Replacements in a nanobody designed against aspartyl/glutamyl-tRNA(Asn/Gln) amidotransferase subunit B

Target, from an Omnitrophica bacterium (possibly a single domain): MAKDILVEMIETGKSPQEIVRQKGLSQISNSDEIEKIVDKVIEENTKSVSDFKNGKEKAIIFLVGQVMAKTKGKANPKMVNEVLRKKLSKGG

Starting nanobody, numbered sequentially rather than by an antibody scheme: EVQLVESGGGLVQAGGSLRLSCVASGITDSDHSLAWYRQPPGNERDWVATIFDDGTLYADSVKGRFTVSRDNAKNTLYLQMNSLEPEDTATYYCWDNDNDIWGQGTLVTVSS

Backbone model:
Amino acid sequence: MAKDILVEMIETGKSPQEIVRQKGLSQISNSDEIEKIVDKVIEENTKSVSDFKNGKEKAIIFLVGQVMAKTKGKANPKMVNEVLRKKLSKGG
Amino acid sequence: EVQLVESGGGLVQAGGSLRLSCVASGITDSDHSLAWYRQPPGNERDWVATIFDDGTLYADSVKGRFTVSRDNAKNTLYLQMNSLEPEDTATYYCWDNDNDIWGQGTLVTVSS
Repeated sequence: MAKDILVEMIETGKSPQEIVRQKGLSQISNSDEIEKIVDKVIEENTKSVSDFKNGKEKAIIFLVGQVMAKTKGKANPKMVNEVLRKKLSKGG
Repeated sequence: EVQLVESGGGLVQAGGSLRLSCVASGITDSDHSLAWYRQPPGNERDWVATIFDDGTLYADSVKGRFTVSRDNAKNTLYLQMNSLEPEDTATYYCWDNDNDIWGQGTLVTVSS
């Protein structure tokens, strides 16, 4: 992050604050970051998690929506769905 | 090269409806994740809705009032906005999540 910001400042002339703001609006594709957010959503939404584990398949879409809200829509929803399904099947 | 062009914005009275369009050129994969964002005057750009091949997702503030859909044959993303309120006033942007490409935006003004 800091090294990338310095290079962009030199190449573009933009302020550090502008570069950081633009990076914060970029898509989230880092799997470790997505997994941390998914873990928090699972922890915060125990009713929906229980519903999914009891066969209410539509509960997963609600959980994906919670992750999308936390990521301001920047996470890839297919990746989020895959991570949620993997984590919730292990708890079975 | 992916390019997104929004249209359909304008002035509408509270309680009214508008339908926004986002024409995407250069997309060859029909399962792209596409989204709408909005930037109210003087504020940050906020997520509105996302469509992907397994479903549609909405921010809480627009659920039940806005509907996102797409026509893959026309490479067009739609946002149907009903029951508009002055707080919905914003520039609306289309975003291709997979390519991280933004459109130019279309202005929606909701008057009381």

All structures and effects on binding described here are computed, not measured.

Mutant 1 combines F52Q and D100L and is predicted to diminish binding greatly. In the parent sequence, Phe52 of CDR2 rests against target Pro77, and Asp100 of CDR3 grazes target Ser26 and Gln27. The mutant cannot be placed reliably on the target, so its contacts offer no explanation.

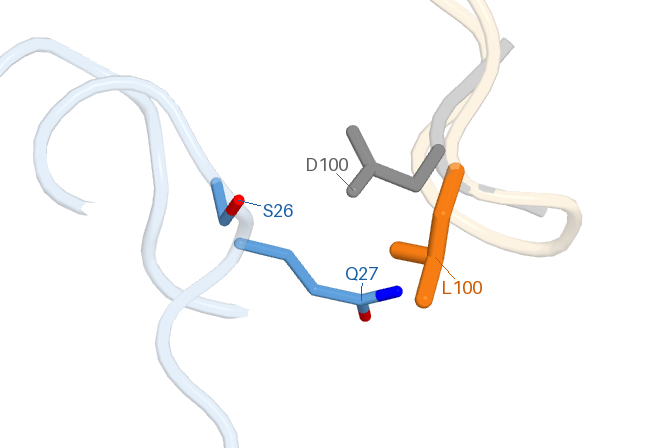
D100L overlaid on the parent pose near target Ser26 and Gln27, with the old side chain gray, the new one orange and target residues blue. Dashes in these pictures mark polar contacts in a single prediction; some don't hold up in repeat predictions, and the text doesn't count them.

Mutant 2, F52V alone, is predicted to diminish binding. Val52 makes no consistent target contact, suggesting that it is too short to replace the aromatic ring against target Pro77.

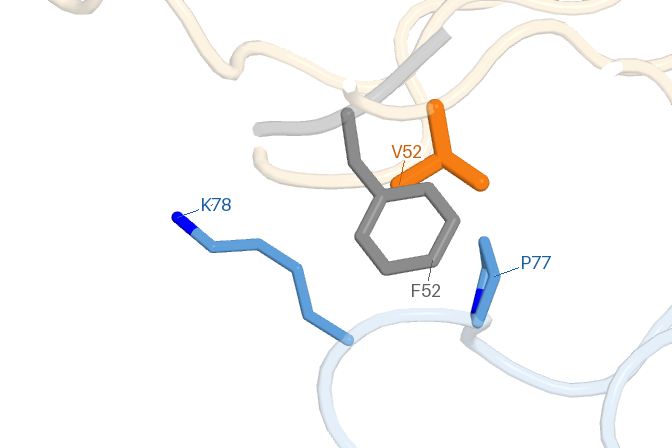
F52V with target Pro77 and Lys78.

For mutant 3, S33D with D100H, the prediction is greatly diminished binding. No dependable pose emerges. Ser33 of CDR1 ordinarily lies against target Pro77, a nonpolar ring that may tolerate a neighboring charge poorly, but the change at position 100 could also contribute.

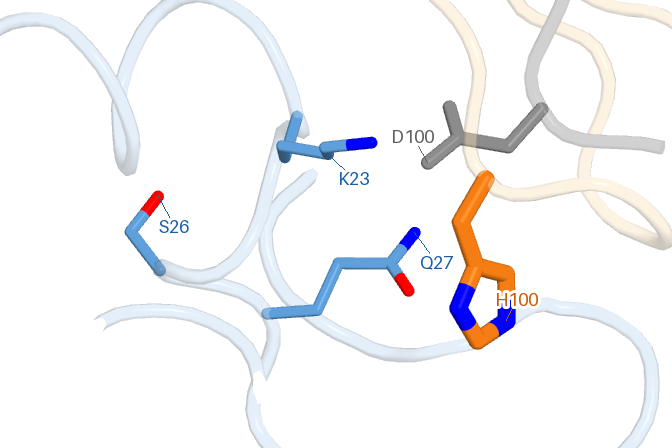
D100H with target Lys23, Ser26 and Gln27.

T50P and D100N, in mutant 4, are predicted to diminish binding sharply. The binding mode is again uncertain. Thr50 of CDR2 contacts target Met68, and proline could distort the strand that carries it, although its effect is not separated from that of D100N.

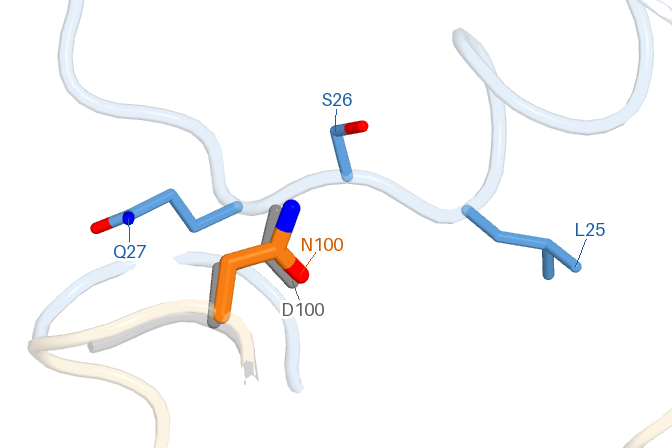
D100N overlaid on the parent pose near target Leu25, Ser26 and Gln27.

Mutant 5 carries D31E and N97D, which are predicted to diminish binding greatly. Asp31 of CDR1 only brushes target Lys78, whereas Asn97 of CDR3 hydrogen-bonds to the backbone of target Ala75 and, through its own backbone, to target Gln27. Aspartate lacks asparagine's side-chain donor, a possible cause that cannot be checked because the mutant has no reliable pose.

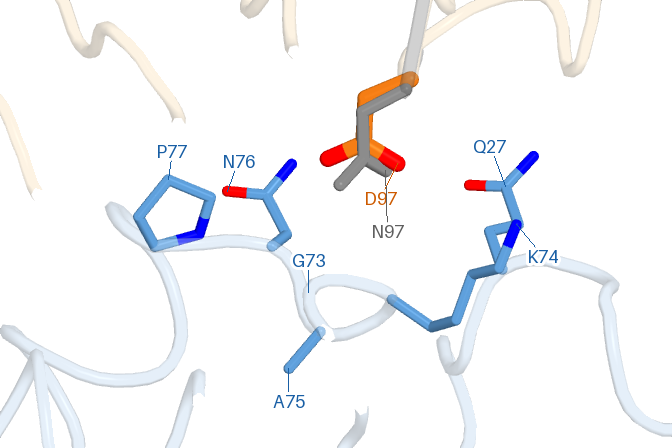
N97D overlaid on the parent pose near target Gln27 and Gly73 through Pro77.

Mutant 6 pairs F52W with L57F, both in CDR2, and is predicted to boost binding. Trp52 keeps the contact with target Pro77 and extends to Lys78 and Asn81. Where Leu57 met only target Val64, Phe57 covers Ile61, Val64, Gly65 and Met68. The larger rings probably bury more of these helical surfaces, with the target's glycine leaving room for a flat side chain. This mutant becomes the parent sequence.

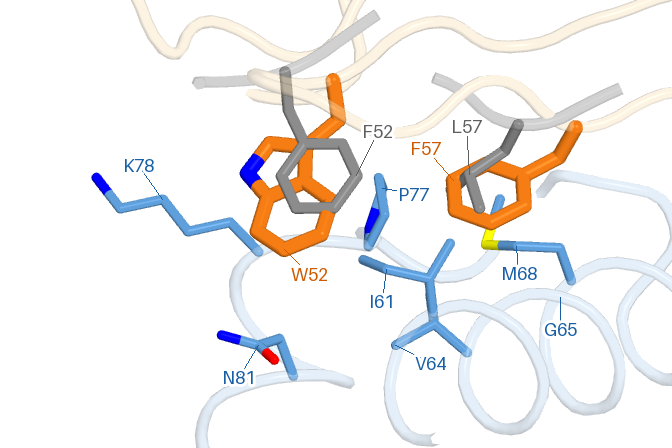
F52W and L57F with target Ile61, Val64, Gly65, Met68, Pro77, Lys78 and Asn81.

With W52N and D100I, mutant 7 is predicted to have greatly diminished binding. Its pose is unresolved. Asparagine seems unlikely to cover the target surface around Pro77 as tryptophan does, though replacing Asp100, which now lies against target Gln27, may also matter.

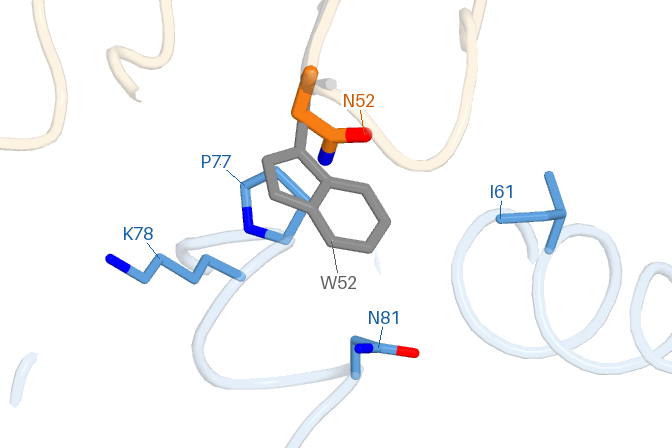
W52N overlaid on the parent pose near target Ile61, Pro77, Lys78 and Asn81.

S33A and D54G, in mutant 8, are predicted to boost binding. Ala33 still sits against target Pro77, and Gly54 of CDR2 lightly touches target Ile61, where Asp54 had no stable contact. Asp98 of CDR3 also gains a salt bridge to target Lys78. Removing polar groups beside nonpolar surfaces may help, but neither replacement can be credited alone. Both enter the parent sequence.

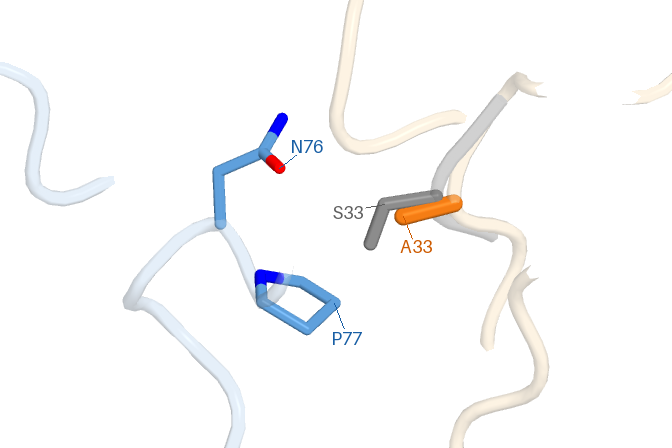
S33A with target Asn76 and Pro77.

Mutant 9, A33M with F57I, is predicted to diminish binding greatly. Met33 reaches target Asn76 as well as Pro77, while Ile57 retains only target Val64. Trp52 loses target Asn81, and Asn97 loses its hydrogen bond to target Ala75. Crowding at position 33 and reduced coverage at position 57 are both plausible causes.

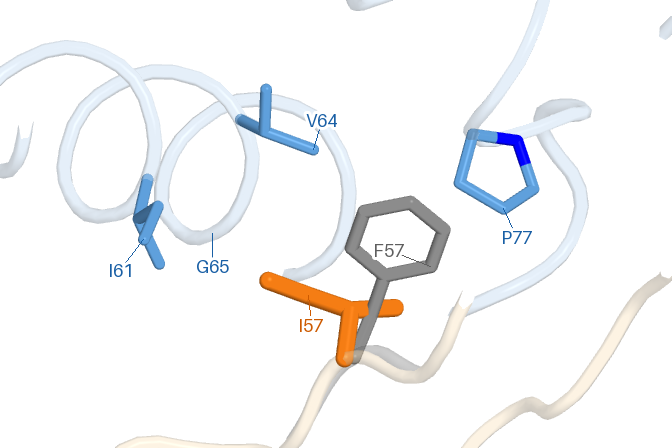
F57I near target Ile61, Val64, Gly65 and Pro77, with the parent overlaid on the mutant pose.

G54N, in mutant 10, is predicted to leave binding essentially unchanged. Like glycine, Asn54 only skims target Ile61, so glycine itself appears dispensable. The parent sequence keeps Gly54.

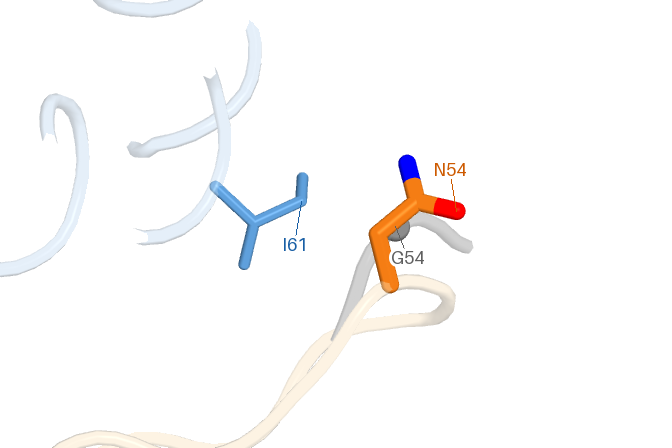
G54N with target Ile61.

Mutant 11 combines D31I and D100S, with little predicted effect on binding. Ser100 preserves the contact with target Gln27, but the salt bridges from Asp31 and Asp98 to target Lys78 disappear. Asn97 trades a hydrogen bond to target Gln27 for one to the Gly73 backbone. The salt bridges thus seem nonessential, and neither replacement is kept.

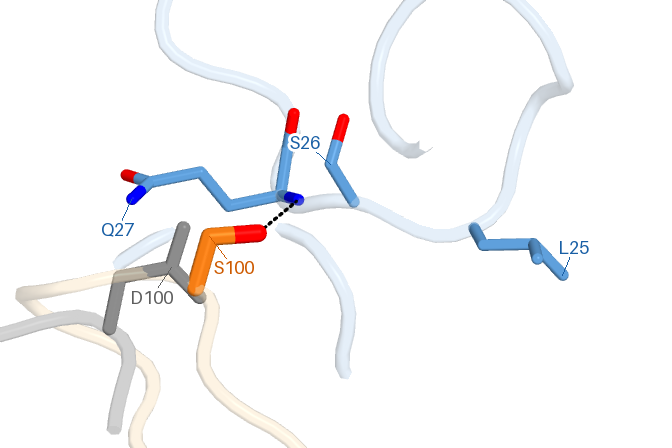
D100S with target Leu25, Ser26 and Gln27.

Together, F57I and W95H are predicted to diminish binding in mutant 12. Ile57 misses target Ile61, and His95 in CDR3 keeps target Gln27 but loses the Lys74 contact made by tryptophan. Framework Tyr37 also loses its hydrogen bond to the backbone of target Lys72. Both smaller side chains may leave the interface less well filled.

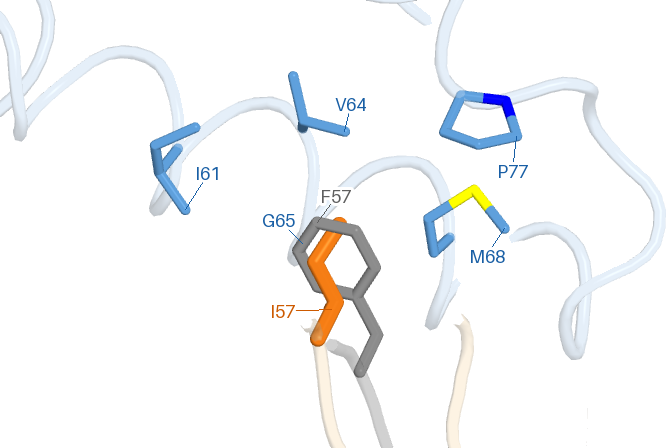
F57I with target Ile61, Val64, Gly65, Met68 and Pro77.

Mutant 13, the reversion W52F, is predicted to diminish binding. Phe52 contacts target Pro77 and Lys78 but falls short of Asn81, and Phe57 loses target Ile61. This single replacement shows that tryptophan is favored in its own right, probably for its greater reach.

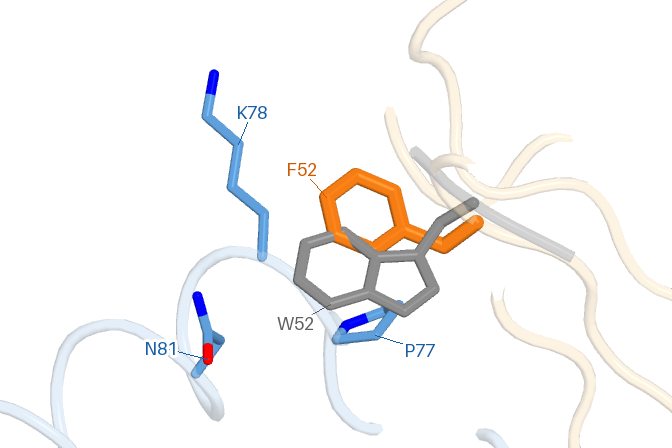
W52F with target Pro77, Lys78 and Asn81.

Mutant 14, G55F, is predicted to boost binding. Gly55 of CDR2 has no consistent target contact, whereas Phe55 lies against target Ile61, apparently extending the hydrophobic patch beside Phe57. The replacement joins the parent sequence.

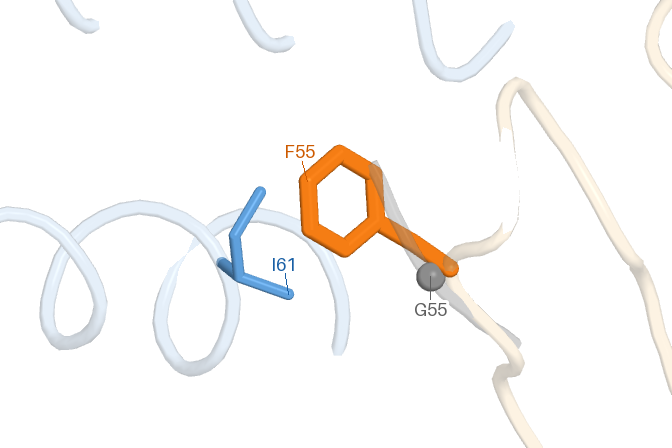
G55F with target Ile61.

For H32D with F55Y, mutant 15, predicted binding stays about the same. Neither histidine nor aspartate at CDR1 position 32 steadily engages the target, and Tyr55 meets target Ile61 as phenylalanine does. The added hydroxyl seems tolerated, but the parent sequence stands.

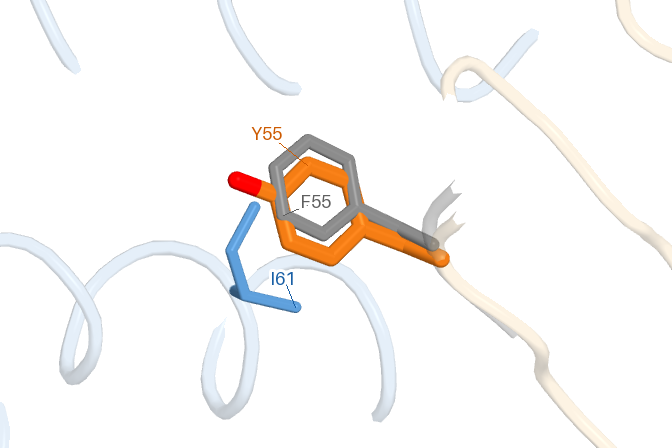
F55Y with target Ile61.

Mutant 16, carrying F57L and D98E, is predicted to diminish binding. Glu98 retains the hydrogen bond from Asp98 to target Asn76, while Leu57 only grazes the helix that Phe57 covers. Looser packing is the likelier cause, although the replacements are not tested separately.

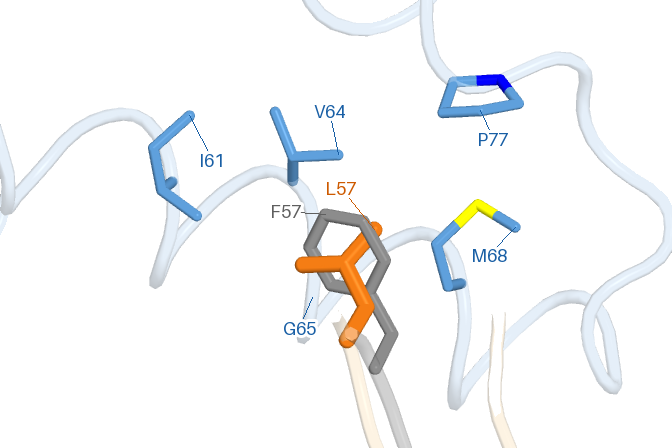
F57L with target Ile61, Val64, Gly65, Met68 and Pro77.

A33Q and F55M, in mutant 17, are predicted to diminish binding severely. Met55 still contacts target Ile61. Gln33 stays against target Pro77 and adds a hydrogen bond to Asn76, but the nanobody's Asn97 and Asp98 both lose their contacts with that residue. As with Met33, a long side chain may intrude where CDR3 meets the target.

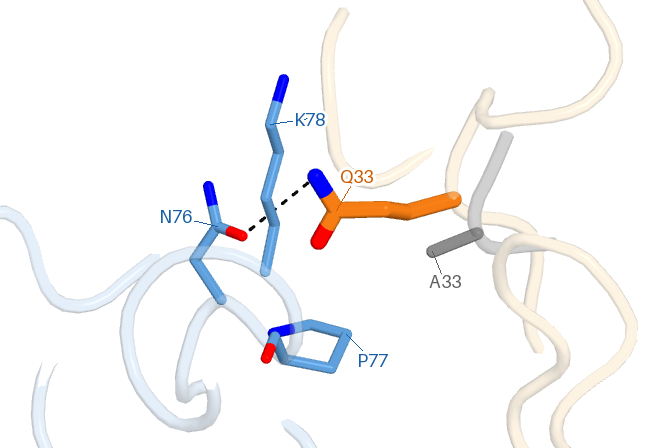
A33Q with target Asn76, Pro77 and Lys78.

F55I, in mutant 18, is predicted to have little effect on binding. Ile55 contacts target Ile61, although Phe57 no longer does. Position 55 therefore seems to need hydrophobic bulk rather than a ring specifically. Phe55 is retained.

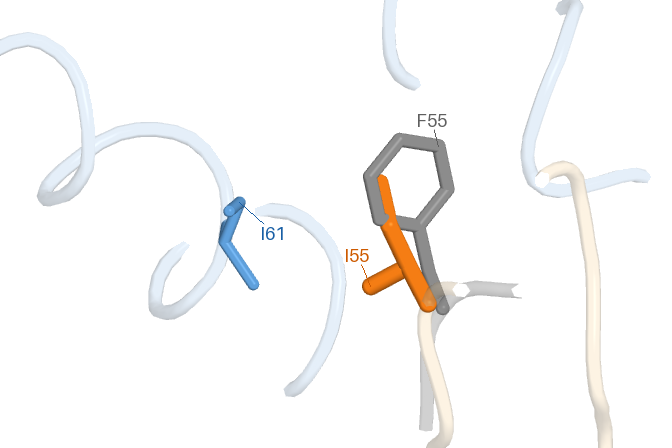
F55I with target Ile61.

Mutant 19 combines D31E and F57Y and is predicted to diminish binding. Glu31 preserves the salt bridge to target Lys78, and Tyr57 meets the same target residues as phenylalanine, so the contacts do not explain the result. Placing a hydroxyl against a nonpolar surface is one possible cost.

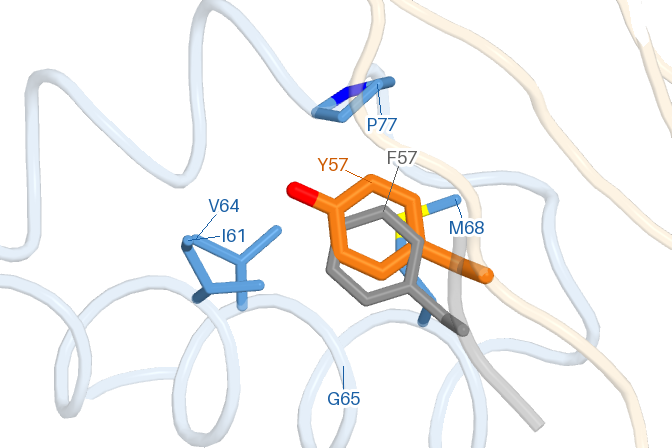
F57Y with target Ile61, Val64, Gly65, Met68 and Pro77.

The best design overall is mutant 14, which carries S33A, F52W, D54G, G55F and L57F. It has a confidently modelled interface and is predicted to bind far better than the starting nanobody.

Final sequence: EVQLVESGGGLVQAGGSLRLSCVASGITDSDHALAWYRQPPGNERDWVATIWDGFTFYADSVKGRFTVSRDNAKNTLYLQMNSLEPEDTATYYCWDNDNDIWGQGTLVTVSS

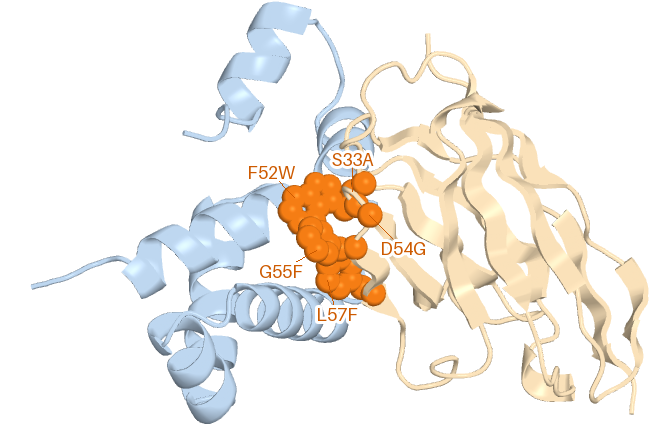
The final complex, with the target pale blue, the nanobody pale orange and side chains that differ from the start shown as orange spheres.

Against this target, the predictions favor broad hydrophobic coverage from CDR2: tryptophan at position 52 over target Pro77, Lys78 and Asn81, phenylalanine at 57 along the helix from target Ile61 to Met68, and phenylalanine, tyrosine or isoleucine at 55 against target Ile61. Smaller residues at 52 are disfavored. Every departure from Phe57 also fares worse, and small alanine appears preferable to methionine or glutamine at 33, though these comparisons all involve paired replacements.

The rest of the modelled interface is carried over from the start. Framework Tyr37 hydrogen-bonds to the target backbone from Lys72 to Lys74, Trp47 and Thr50 contact target Met68, Trp95 lies against target Gln27 and Lys74, and Asn97 hydrogen-bonds to target Gln27 and Ala75. Mutants containing Pro50, His95 or Asp97 are disfavored, again with a second replacement present. Positions 31, 32, 54 and 100 each tolerate at least one alternative, and the predictions place more value on close nonpolar packing and an undisturbed CDR3 than on salt bridges to target Lys78.